Substitutions in an antibody Fv modelled against a YlxR family protein

The target was a small bacterial protein of the YlxR family, or possibly one domain of it.

Target sequence: MSRRQEKKAPIRTCLGCGKKAEKQHFARLVVVNGQIAVDSQCRIAGRGAYCCRQEQCFRVLLKKERKLARALRCESLQWPDDRASLMNNVIKTEL

The site was a largely helical surface with adjoining loops, where basic side chains lay among hydrophobic ones. The binder was an antibody Fv.

Starting sequences: VH: QVQLVQSGAEVRKPGASVKVSCKASGDSFSSAVFSWVRQAPGQGLEWMGGILPFLKEINYAQAFQGRVTITANESTSTAYMELSSLRSEDTAIYYCARDDSWSPYLVYWGAGTLVTVSS VL: DIQMTQSPSTLSASIGDRVTITCRASEGISNYLAWYQQKPGKAPKLLIYKASKLQSGAPSRFSGSGSGTDFTLTISSLQPDDFATYYCQQSDTLPYTFGGGTKLEIK

Predicted starting complex, target first:
């Protein structure tokens, strides 16, 4: 966790497991050009969905497509072909 | 490689219960969804319910609510389905099936367990 | 529960034919639909997911289309290995119901 985020952050819920924590503890997922992407710098405008930086939570999130689509205000979702690369971006270490 | 090994055929009388096991090999047991699907002789497929072990999230089809109990044991990587108050129309092959951990679609299937209910 | 209606229940066709099987949902299910193939004495096998996406290892002659309530499985040129029963399944709303099946027989 970066010390640059010393201000009180809003509480978010992991859509995989339901854990509640400050948003910096989660990966933020957004839709870019119709596809799911990780918004690592929290710069993309619009609805975000949040997930723990843990493989199990991301795998569960992948199965809850309808719930995720609703959270992102999309009718349906498109996943990138390389879901393993997307996973790595969700769980990557800060070092 | 994921493989699902189900317990052997069962014969029961009406009113009894049966418990079928499904031992999974491979990784990702806790984050996969395990479903139970039955098929009566000459009939179609019927989804009974499913479990996501990681969250202990269990869902049942309404037709089986109150009669079916689905459980999982993570330490043995085994899913279970128990059906109570058996009737002759419960005679069927009972399949366990698992998703591929990346999507909710049933990619891996067991060979099925024949349960015969006769008086 | 969402009812899934397949038609026809039995279809006879010749090798080389283009075959179309339909599946209708009682409510809108977006594109959350899968197609399974089952041969006698065997467990079902996933062919198509998310209405139109071909499962890894499935032959390219299989394709799916549709959204909302009306869905189609197409076999572009029927092969002997395609003699089987086909089931649709919705995964939009629990319980994840199956269609009644279409038995494909070779003339």
């Amino acid at each position: 966790m970066s010390r640059r985020q010393e201000k009180k952050a809003p509480i978010r819920t992991c859509l995989g497991c339901g854990k509640k924590a400050e948003k910096q503890h989660f990966a933020r997922l957004v839709v870019v050009n119709g596809q799911i992407a990780v918004d690592s710098q929290c710069r993309i405008a619009g609805r975000g969905a949040y997930c723990c930086r843990q493989e199990q939570c991301f795998r569960v999130l992948l199965k809850k497509e309808r719930k995720l689509a609703r959270a992102l205000r999309c009718e349906s979702l498109q996943w990138p072909d390389d879901r393993a690369s997307l996973m790595n971006n969700v769980i990557k270490t800060e070092l | 490689q994921v493989q699902l090994v189900q317990s052997g055929a069962e014969v029961r009388k009406p009113g009894a219960s049966v418990k079928v096991s499904c031992k999974a090999s491979g990784d990702s047991f806790s984050s996969a969804v395990f479903s139970w699907v039955r098929q009566a002789p000459g009939q179609g497929l019927e989804w009974m319910g499913g479990i996501l072990p990681f969250l202990k999230e269990i869902n049942y089809a309404q037709a089986f609510q109150g009669r079916v109990t689905i459980t999982a044991n993570e330490s043995t990587s085994t899913a279970y389905m128990e059906l109570s108050s058996l009737r002759s129309e419960d005679t069927a092959i009972y399949y366990c099936a698992r998703d591929d951990s990346w999507s909710p679609y049933l990619v891996y299937w067991g060979a099925g367990t024949l349960v015969t209910v006769s008086s | 529960d969402i009812q899934m209606t397949q038609s026809p229940s039995t279809l006879s066709a010749s090798i080389g034919d283009r075959v179309t099987i339909t599946c209708r949902a009682s409510e809108g299910i977006s594109n959350y639909l899968a197609w399974y193939q089952q041969k006698p004495g065997k467990a079902p096998k996933l062919l198509i997911y998310k209405a139109s996406k071909l499962q890894s290892g499935a032959p390219s002659r299989f394709s799916g289309s549709g959204s909302g309530t009306d869905f189609t499985l197409t076999i572009s040129s029927l092969q002997p290995d395609d003699f089987a029963t086909y089931y649709c399944q919705q995964s939009d709303t629990l319980p994840y119901t199956f269609g009644g099946g279409t038995k494909l027989e070779i003339k």

Binder residues are marked HC (heavy chain) or LC (light chain), and unmarked residues are the target's. Numbering runs sequentially along each chain. All structures were predicted, and the effect of each substitution was inferred from the modelled interface rather than measured. Each mutant was made from the best design so far, called the reference, and compared with it.

The first mutant combined HC Ser31Ala in CDR-H1 with HC Tyr105Leu in CDR-H3. The serine had grazed Gln56, Arg59 and Lys63, and the tyrosine Glu65. Predicted affinity stayed about the same, and neither substitution was kept. The alanine packed against Gln56 and Arg59 and made a backbone hydrogen bond to Lys63, while the leucine had no lasting contact. Neither original hydroxyl seemed essential.

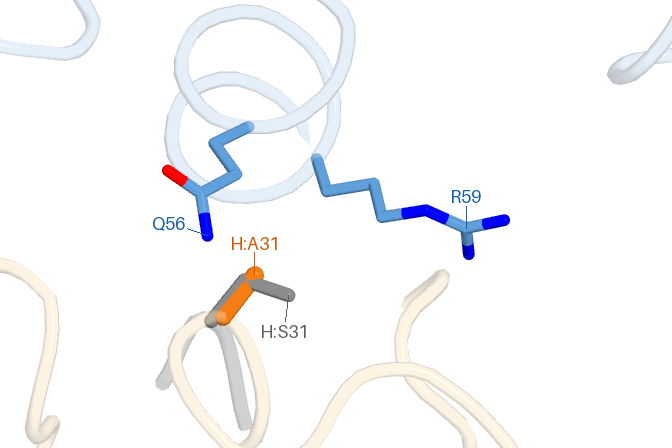
HC Ser31Ala beside Gln56 and Arg59, with the old side chain gray, the new one orange and target residues blue. Here and below, any dashes link polar atoms that lie close in one sampled model; a bond that most other predictions lack is treated as absent in the text.

Next came HC Ala32Arg and, in CDR-H2, HC Phe54Tyr. The alanine had brushed Lys63, while the phenylalanine lay against Cys17, Gln56, Cys57 and Val60. This mutant was predicted to be less able to bind. The tyrosine held Gln56 and Val60 but lost the cysteines, and the arginine sat near Arg59. Repulsion between these like charges may have outweighed new backbone hydrogen bonds from CDR-H3.

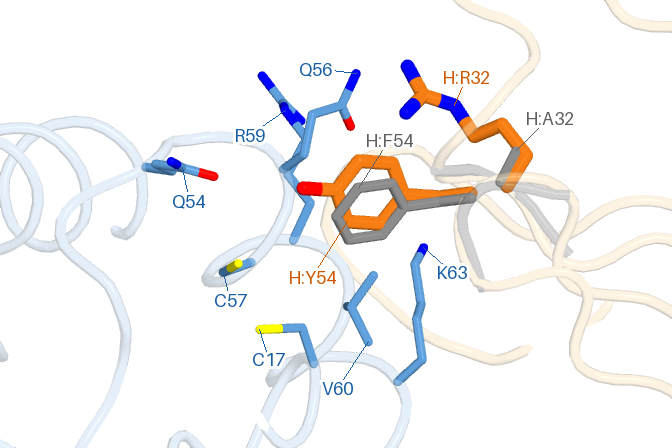
HC Phe54Tyr and HC Ala32Arg with Cys17, Gln56, Arg59, Val60 and Lys63.

HC Ser103Arg was paired with LC Ser30Arg in CDR-L1. The HC serine had lightly touched Lys63 and Arg83, and the LC serine Arg66, Glu75 and Ser76. The reference remained the better predicted binder. The new arginines approached Arg83 and Arg66, respectively, and LC Lys50 lost its salt bridge to Glu65. Added positive charge probably suited this basic surface poorly.

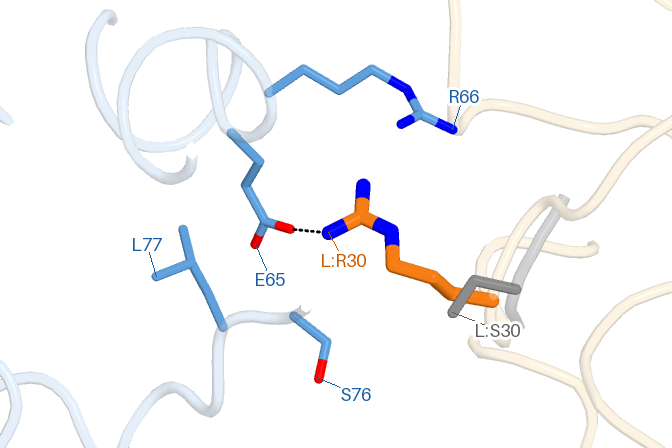
LC Ser30Arg near Glu65, Arg66, Ser76 and Leu77, with the old binder laid onto the new pose.

HC Ser101Gly and LC Ser30Gly removed two small side chains, the first skimming Arg59, Leu62 and Lys63, the second Arg66, Glu75 and Ser76. Carrying both, the Fv was expected to bind like the reference, which stayed in place. HC Gly101 made a backbone hydrogen bond to Arg59, HC Trp102 lost one to Arg83, and LC Gly30 had no stable contact. Gains and losses may have cancelled.

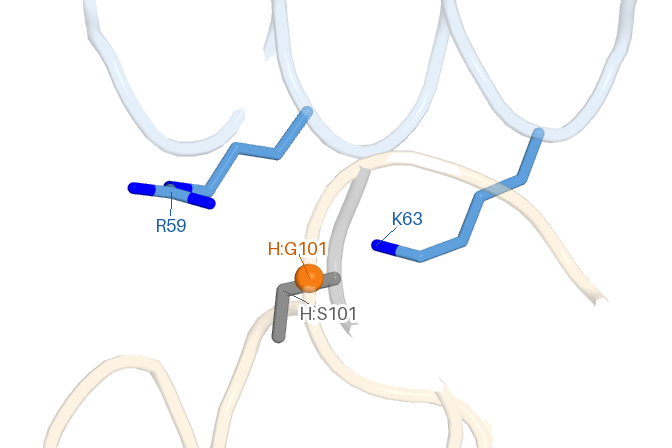
HC Ser101Gly beside Arg59 and Lys63.

HC Phe54Asn replaced the ring lying on Cys17, Gln56, Cys57 and Val60, while HC Ser103Tyr enlarged a residue at the edge of Lys63 and Arg83. In the model, binding decreased greatly. The Fv could not be placed reliably, so there were no new contacts to read. Lost hydrophobic packing or crowding by the tyrosine could have been responsible.

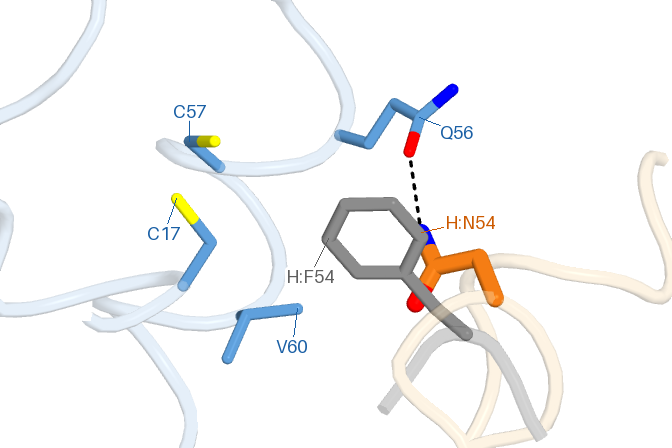
HC Phe54Asn with Cys17, Gln56, Cys57 and Val60.

HC Val33Ile and HC Pro104Ile changed two neighbours of Lys63, which the valine had grazed and the proline had packed against. Predicted affinity improved, and this mutant became the reference. Both isoleucines packed against Lys63. A lysine has a long hydrocarbon stem beneath its charge, and aliphatic side chains may have covered it better, although replacing proline could also have relaxed the loop.

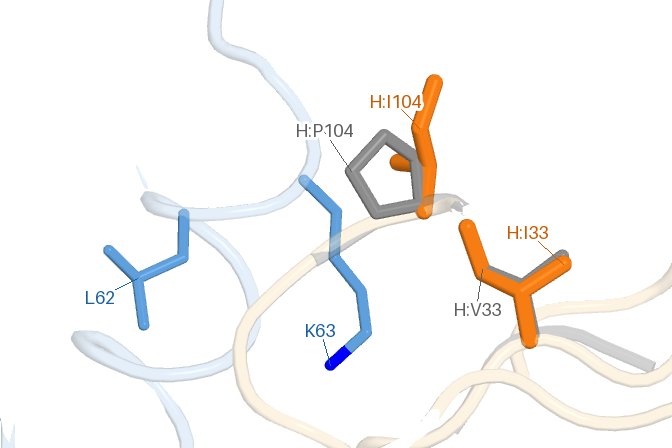
HC Pro104Ile and HC Val33Ile beside Leu62 and Lys63.

HC Phe54Gln was tried with HC Ile104Trp. The phenylalanine had contacted Cys17, Gln56, Cys57 and Val60, and the isoleucine Lys63. This mutant was predicted to be far less able to bind, and no dependable pose emerged. A polar amide had again replaced the ring, but the bulky tryptophan was also a plausible cause.

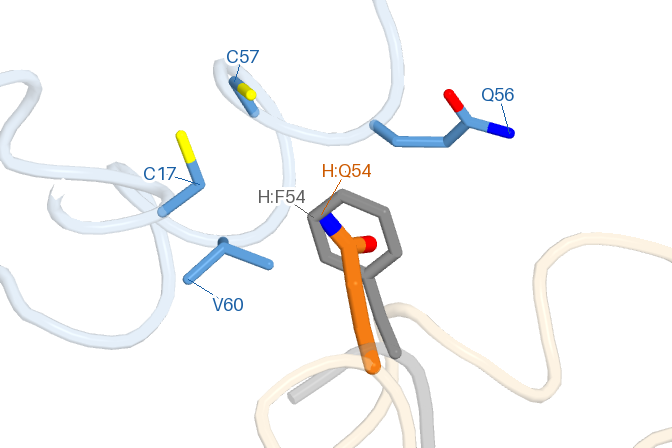
HC Phe54Gln with Cys17, Gln56, Cys57 and Val60.

HC Ser101Gly returned alongside HC Trp102Tyr. The serine now packed on Arg59 and made backbone hydrogen bonds to Arg59 and Lys63. The tryptophan lay against Arg59, Leu62, Arg83, Ala84 and Met87, with a backbone bond to Arg83. The mutant roughly matched the reference in predicted binding and was set aside. The glycine kept the bond to Arg59, and the tyrosine kept the tryptophan's partners except Arg59. A smaller aromatic ring apparently served this patch adequately.

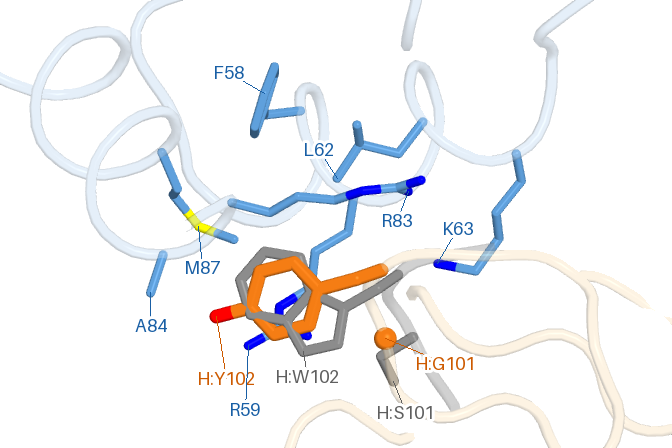
HC Trp102Tyr and HC Ser101Gly with Arg59, Leu62, Lys63, Arg83, Ala84 and Met87.

HC Trp102Glu put an acid on that same patch, and LC Lys50Arg, in CDR-L2, replaced a lysine bonded to Glu65 and the backbone of Leu77. With these, the Fv was expected to bind worse than the reference. The glutamate formed a salt bridge with Arg59 but gave up packing on Arg83, Ala84 and Met87. The arginine retained Glu65, lost Leu77 and neared Arg83. The new ion pair probably could not repay the lost packing and added repulsion.

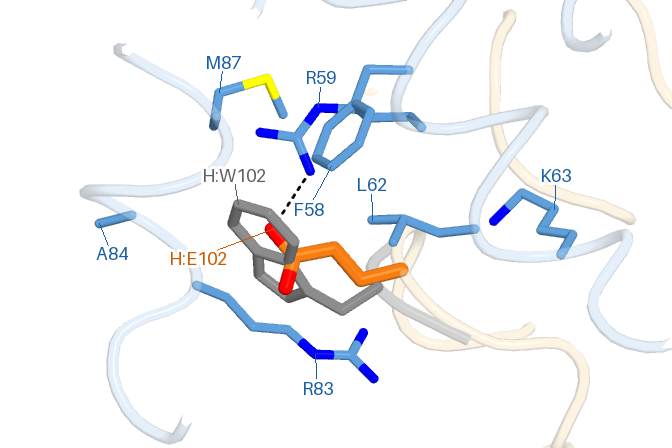
HC Trp102Glu with Arg59, Leu62, Arg83, Ala84 and Met87.

HC Asp99Ser and HC Ser101Ala followed. The aspartate had packed against Lys63 and formed a salt bridge with it, while the serine had contacted Arg59 and Lys63. Modelled binding fell sharply, leaving no trustworthy pose. Since glycine had been tolerated at HC position 101, the missing salt bridge was the likelier cause, though it was not tested alone.

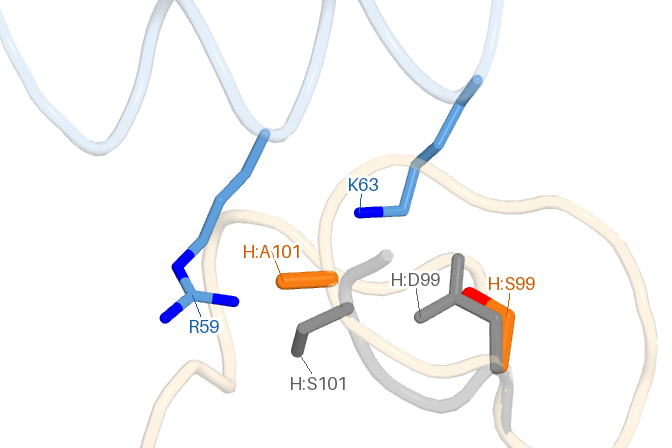
HC Ser101Ala and HC Asp99Ser near Arg59 and Lys63, with the mutant laid onto the earlier pose.

HC Ser31Thr was made by itself. In this reference the serine packed on Gln56 and Arg59, with a backbone hydrogen bond to Lys63. Predicted affinity rose, and the threonine was carried forward. It preserved those contacts and reached Val60, as did HC Leu55. Its extra methyl group probably supplied hydrophobic contact beyond the reach of serine or alanine.

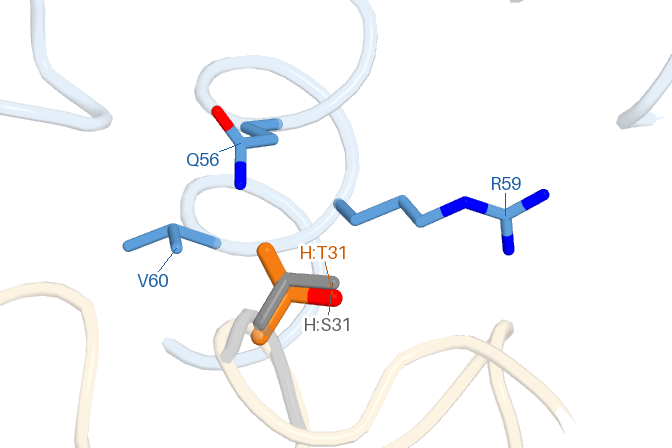
HC Ser31Thr beside Gln56, Arg59 and Val60.

HC Ala32Asn was combined with HC Ser101Gly. The alanine had only brushed Lys63, and the serine's backbone had bonded to Arg59. This mutant was predicted to be better able to bind and became the reference. The asparagine hydrogen-bonded to Lys63, and the glycine maintained the backbone bond. A neutral amide could engage the lysine without the repulsion suspected for arginine, although the two substitutions' contributions were not separated.

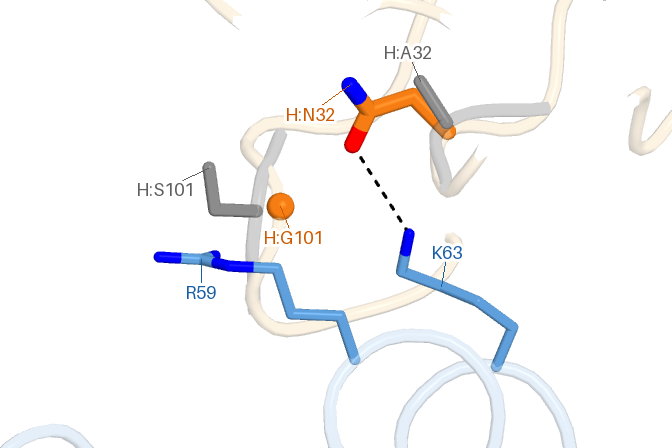
HC Ser101Gly and HC Ala32Asn beside Arg59 and Lys63.

HC Glu57Asp shortened a side chain that formed a salt bridge with Lys64, and LC Tyr49Asp changed a framework residue with no regular target contact. Predicted binding was about level with the reference, which was retained. Neither aspartate engaged the target consistently, suggesting that the Lys64 bridge contributed little.

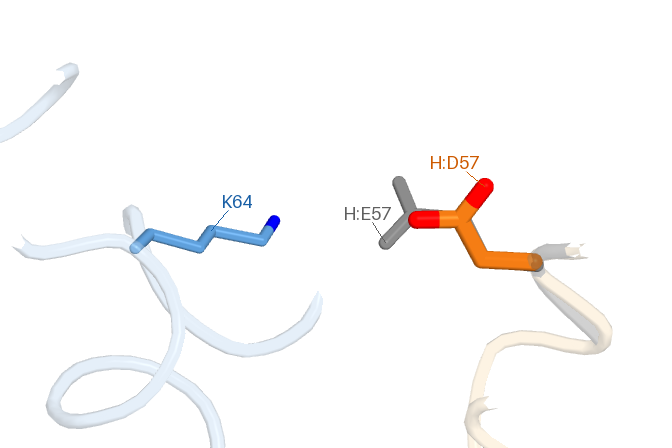
HC Glu57Asp with Lys64.

HC Phe54Tyr was then tested alone, at a point when the phenylalanine packed only on Gln56 and Val60. The Fv was expected to bind like the reference, and phenylalanine stayed. The tyrosine made the same contacts, so either ring seemed suitable. This also pointed toward HC Ala32Arg in the earlier pairing, although the background had changed.

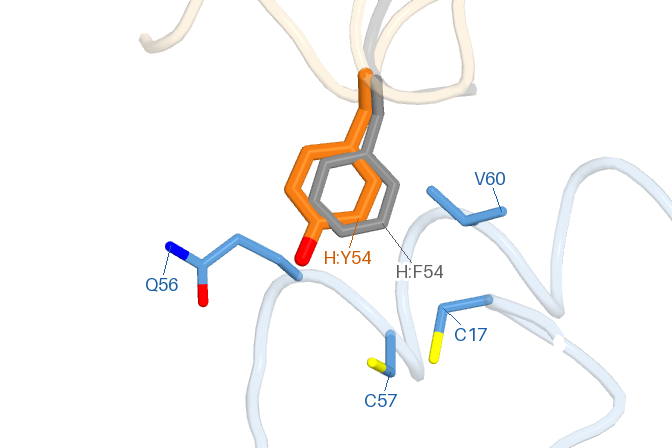
HC Phe54Tyr with Cys17, Gln56, Cys57 and Val60.

HC Ile33Val restored the original residue where isoleucine packed against Lys63. Modelled binding was essentially unaffected, and isoleucine remained. Valine also packed against the lysine, hinting that the earlier gain owed more to HC Pro104Ile.

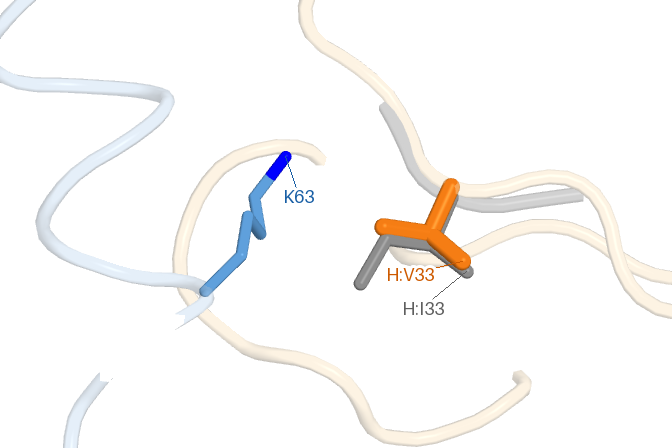
HC Ile33Val beside Lys63.

HC Gly101Thr and HC Ile104Thr replaced the glycine bonded to Arg59 and the isoleucine resting on Lys63. Predicted affinity weakened. HC Thr101 lost the bond and only skimmed the target, while HC Thr104 still packed on Lys63. Backbone bonds to Lys63 shifted from HC Thr31 to HC Asp100 and HC Ser103. A branched residue may have distorted the loop, or the lysine may have lost hydrophobic cover.

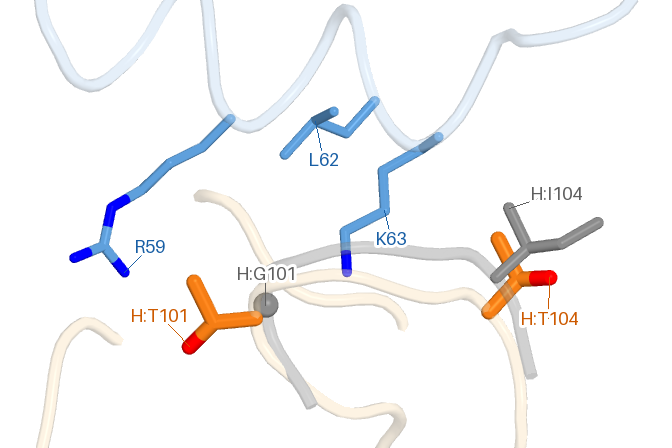
HC Gly101Thr and HC Ile104Thr with Arg59, Leu62 and Lys63.

LC Tyr32Glu removed a ring lying against Glu65 and Arg66, while LC Asp92Ser, in CDR-L3, removed a salt bridge to Arg66. This mutant was predicted to be about as able to bind, and the reference stood. The glutamate made no lasting contact, the serine formed a backbone hydrogen bond to Arg66, and several contacts elsewhere disappeared. The contacts did not explain this tolerance well.

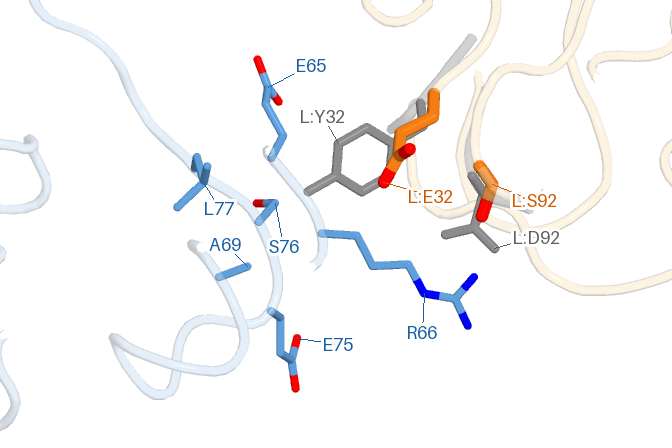
LC Tyr32Glu and LC Asp92Ser with Glu65, Arg66, Glu75, Ser76 and Leu77.

The best design overall carried HC Ser31Thr, HC Ala32Asn, HC Val33Ile, HC Ser101Gly and HC Pro104Ile, with the LC unchanged. Its interface was modelled with confidence, and its predicted binding was far better than at the start.

Final sequences: VH: QVQLVQSGAEVRKPGASVKVSCKASGDSFSTNIFSWVRQAPGQGLEWMGGILPFLKEINYAQAFQGRVTITANESTSTAYMELSSLRSEDTAIYYCARDDGWSIYLVYWGAGTLVTVSS VL: DIQMTQSPSTLSASIGDRVTITCRASEGISNYLAWYQQKPGKAPKLLIYKASKLQSGAPSRFSGSGSGTDFTLTISSLQPDDFATYYCQQSDTLPYTFGGGTKLEIK

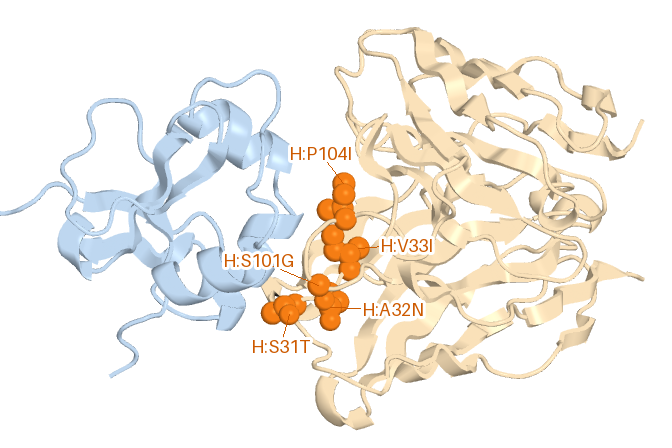
The whole final complex, with the target pale blue, the binder pale orange and the side chains that differ from the start as orange spheres.

Taken together, the predictions favored a binder that surrounded Lys63, with an acid at HC 99, a neutral hydrogen-bonding partner at HC 32, and aliphatic packing from isoleucine at HC 104 and valine or isoleucine at HC 33. They favored threonine at HC 31 and phenylalanine or tyrosine at HC 54 against Gln56 and Val60, tryptophan or tyrosine at HC 102 over Leu62, Arg83, Ala84 and Met87, and glycine or serine at HC 101 beside Arg59. The bridges to Lys64 and Arg66 appeared more dispensable. With the caution that these changes were all tested in pairs, the predictions argued against arginines near Arg59, Arg66 or Arg83, against removing the HC 99 acid, against extra bulk at HC 101, HC 103 or HC 104, and against trading either HC aromatic anchor for an amide or acid.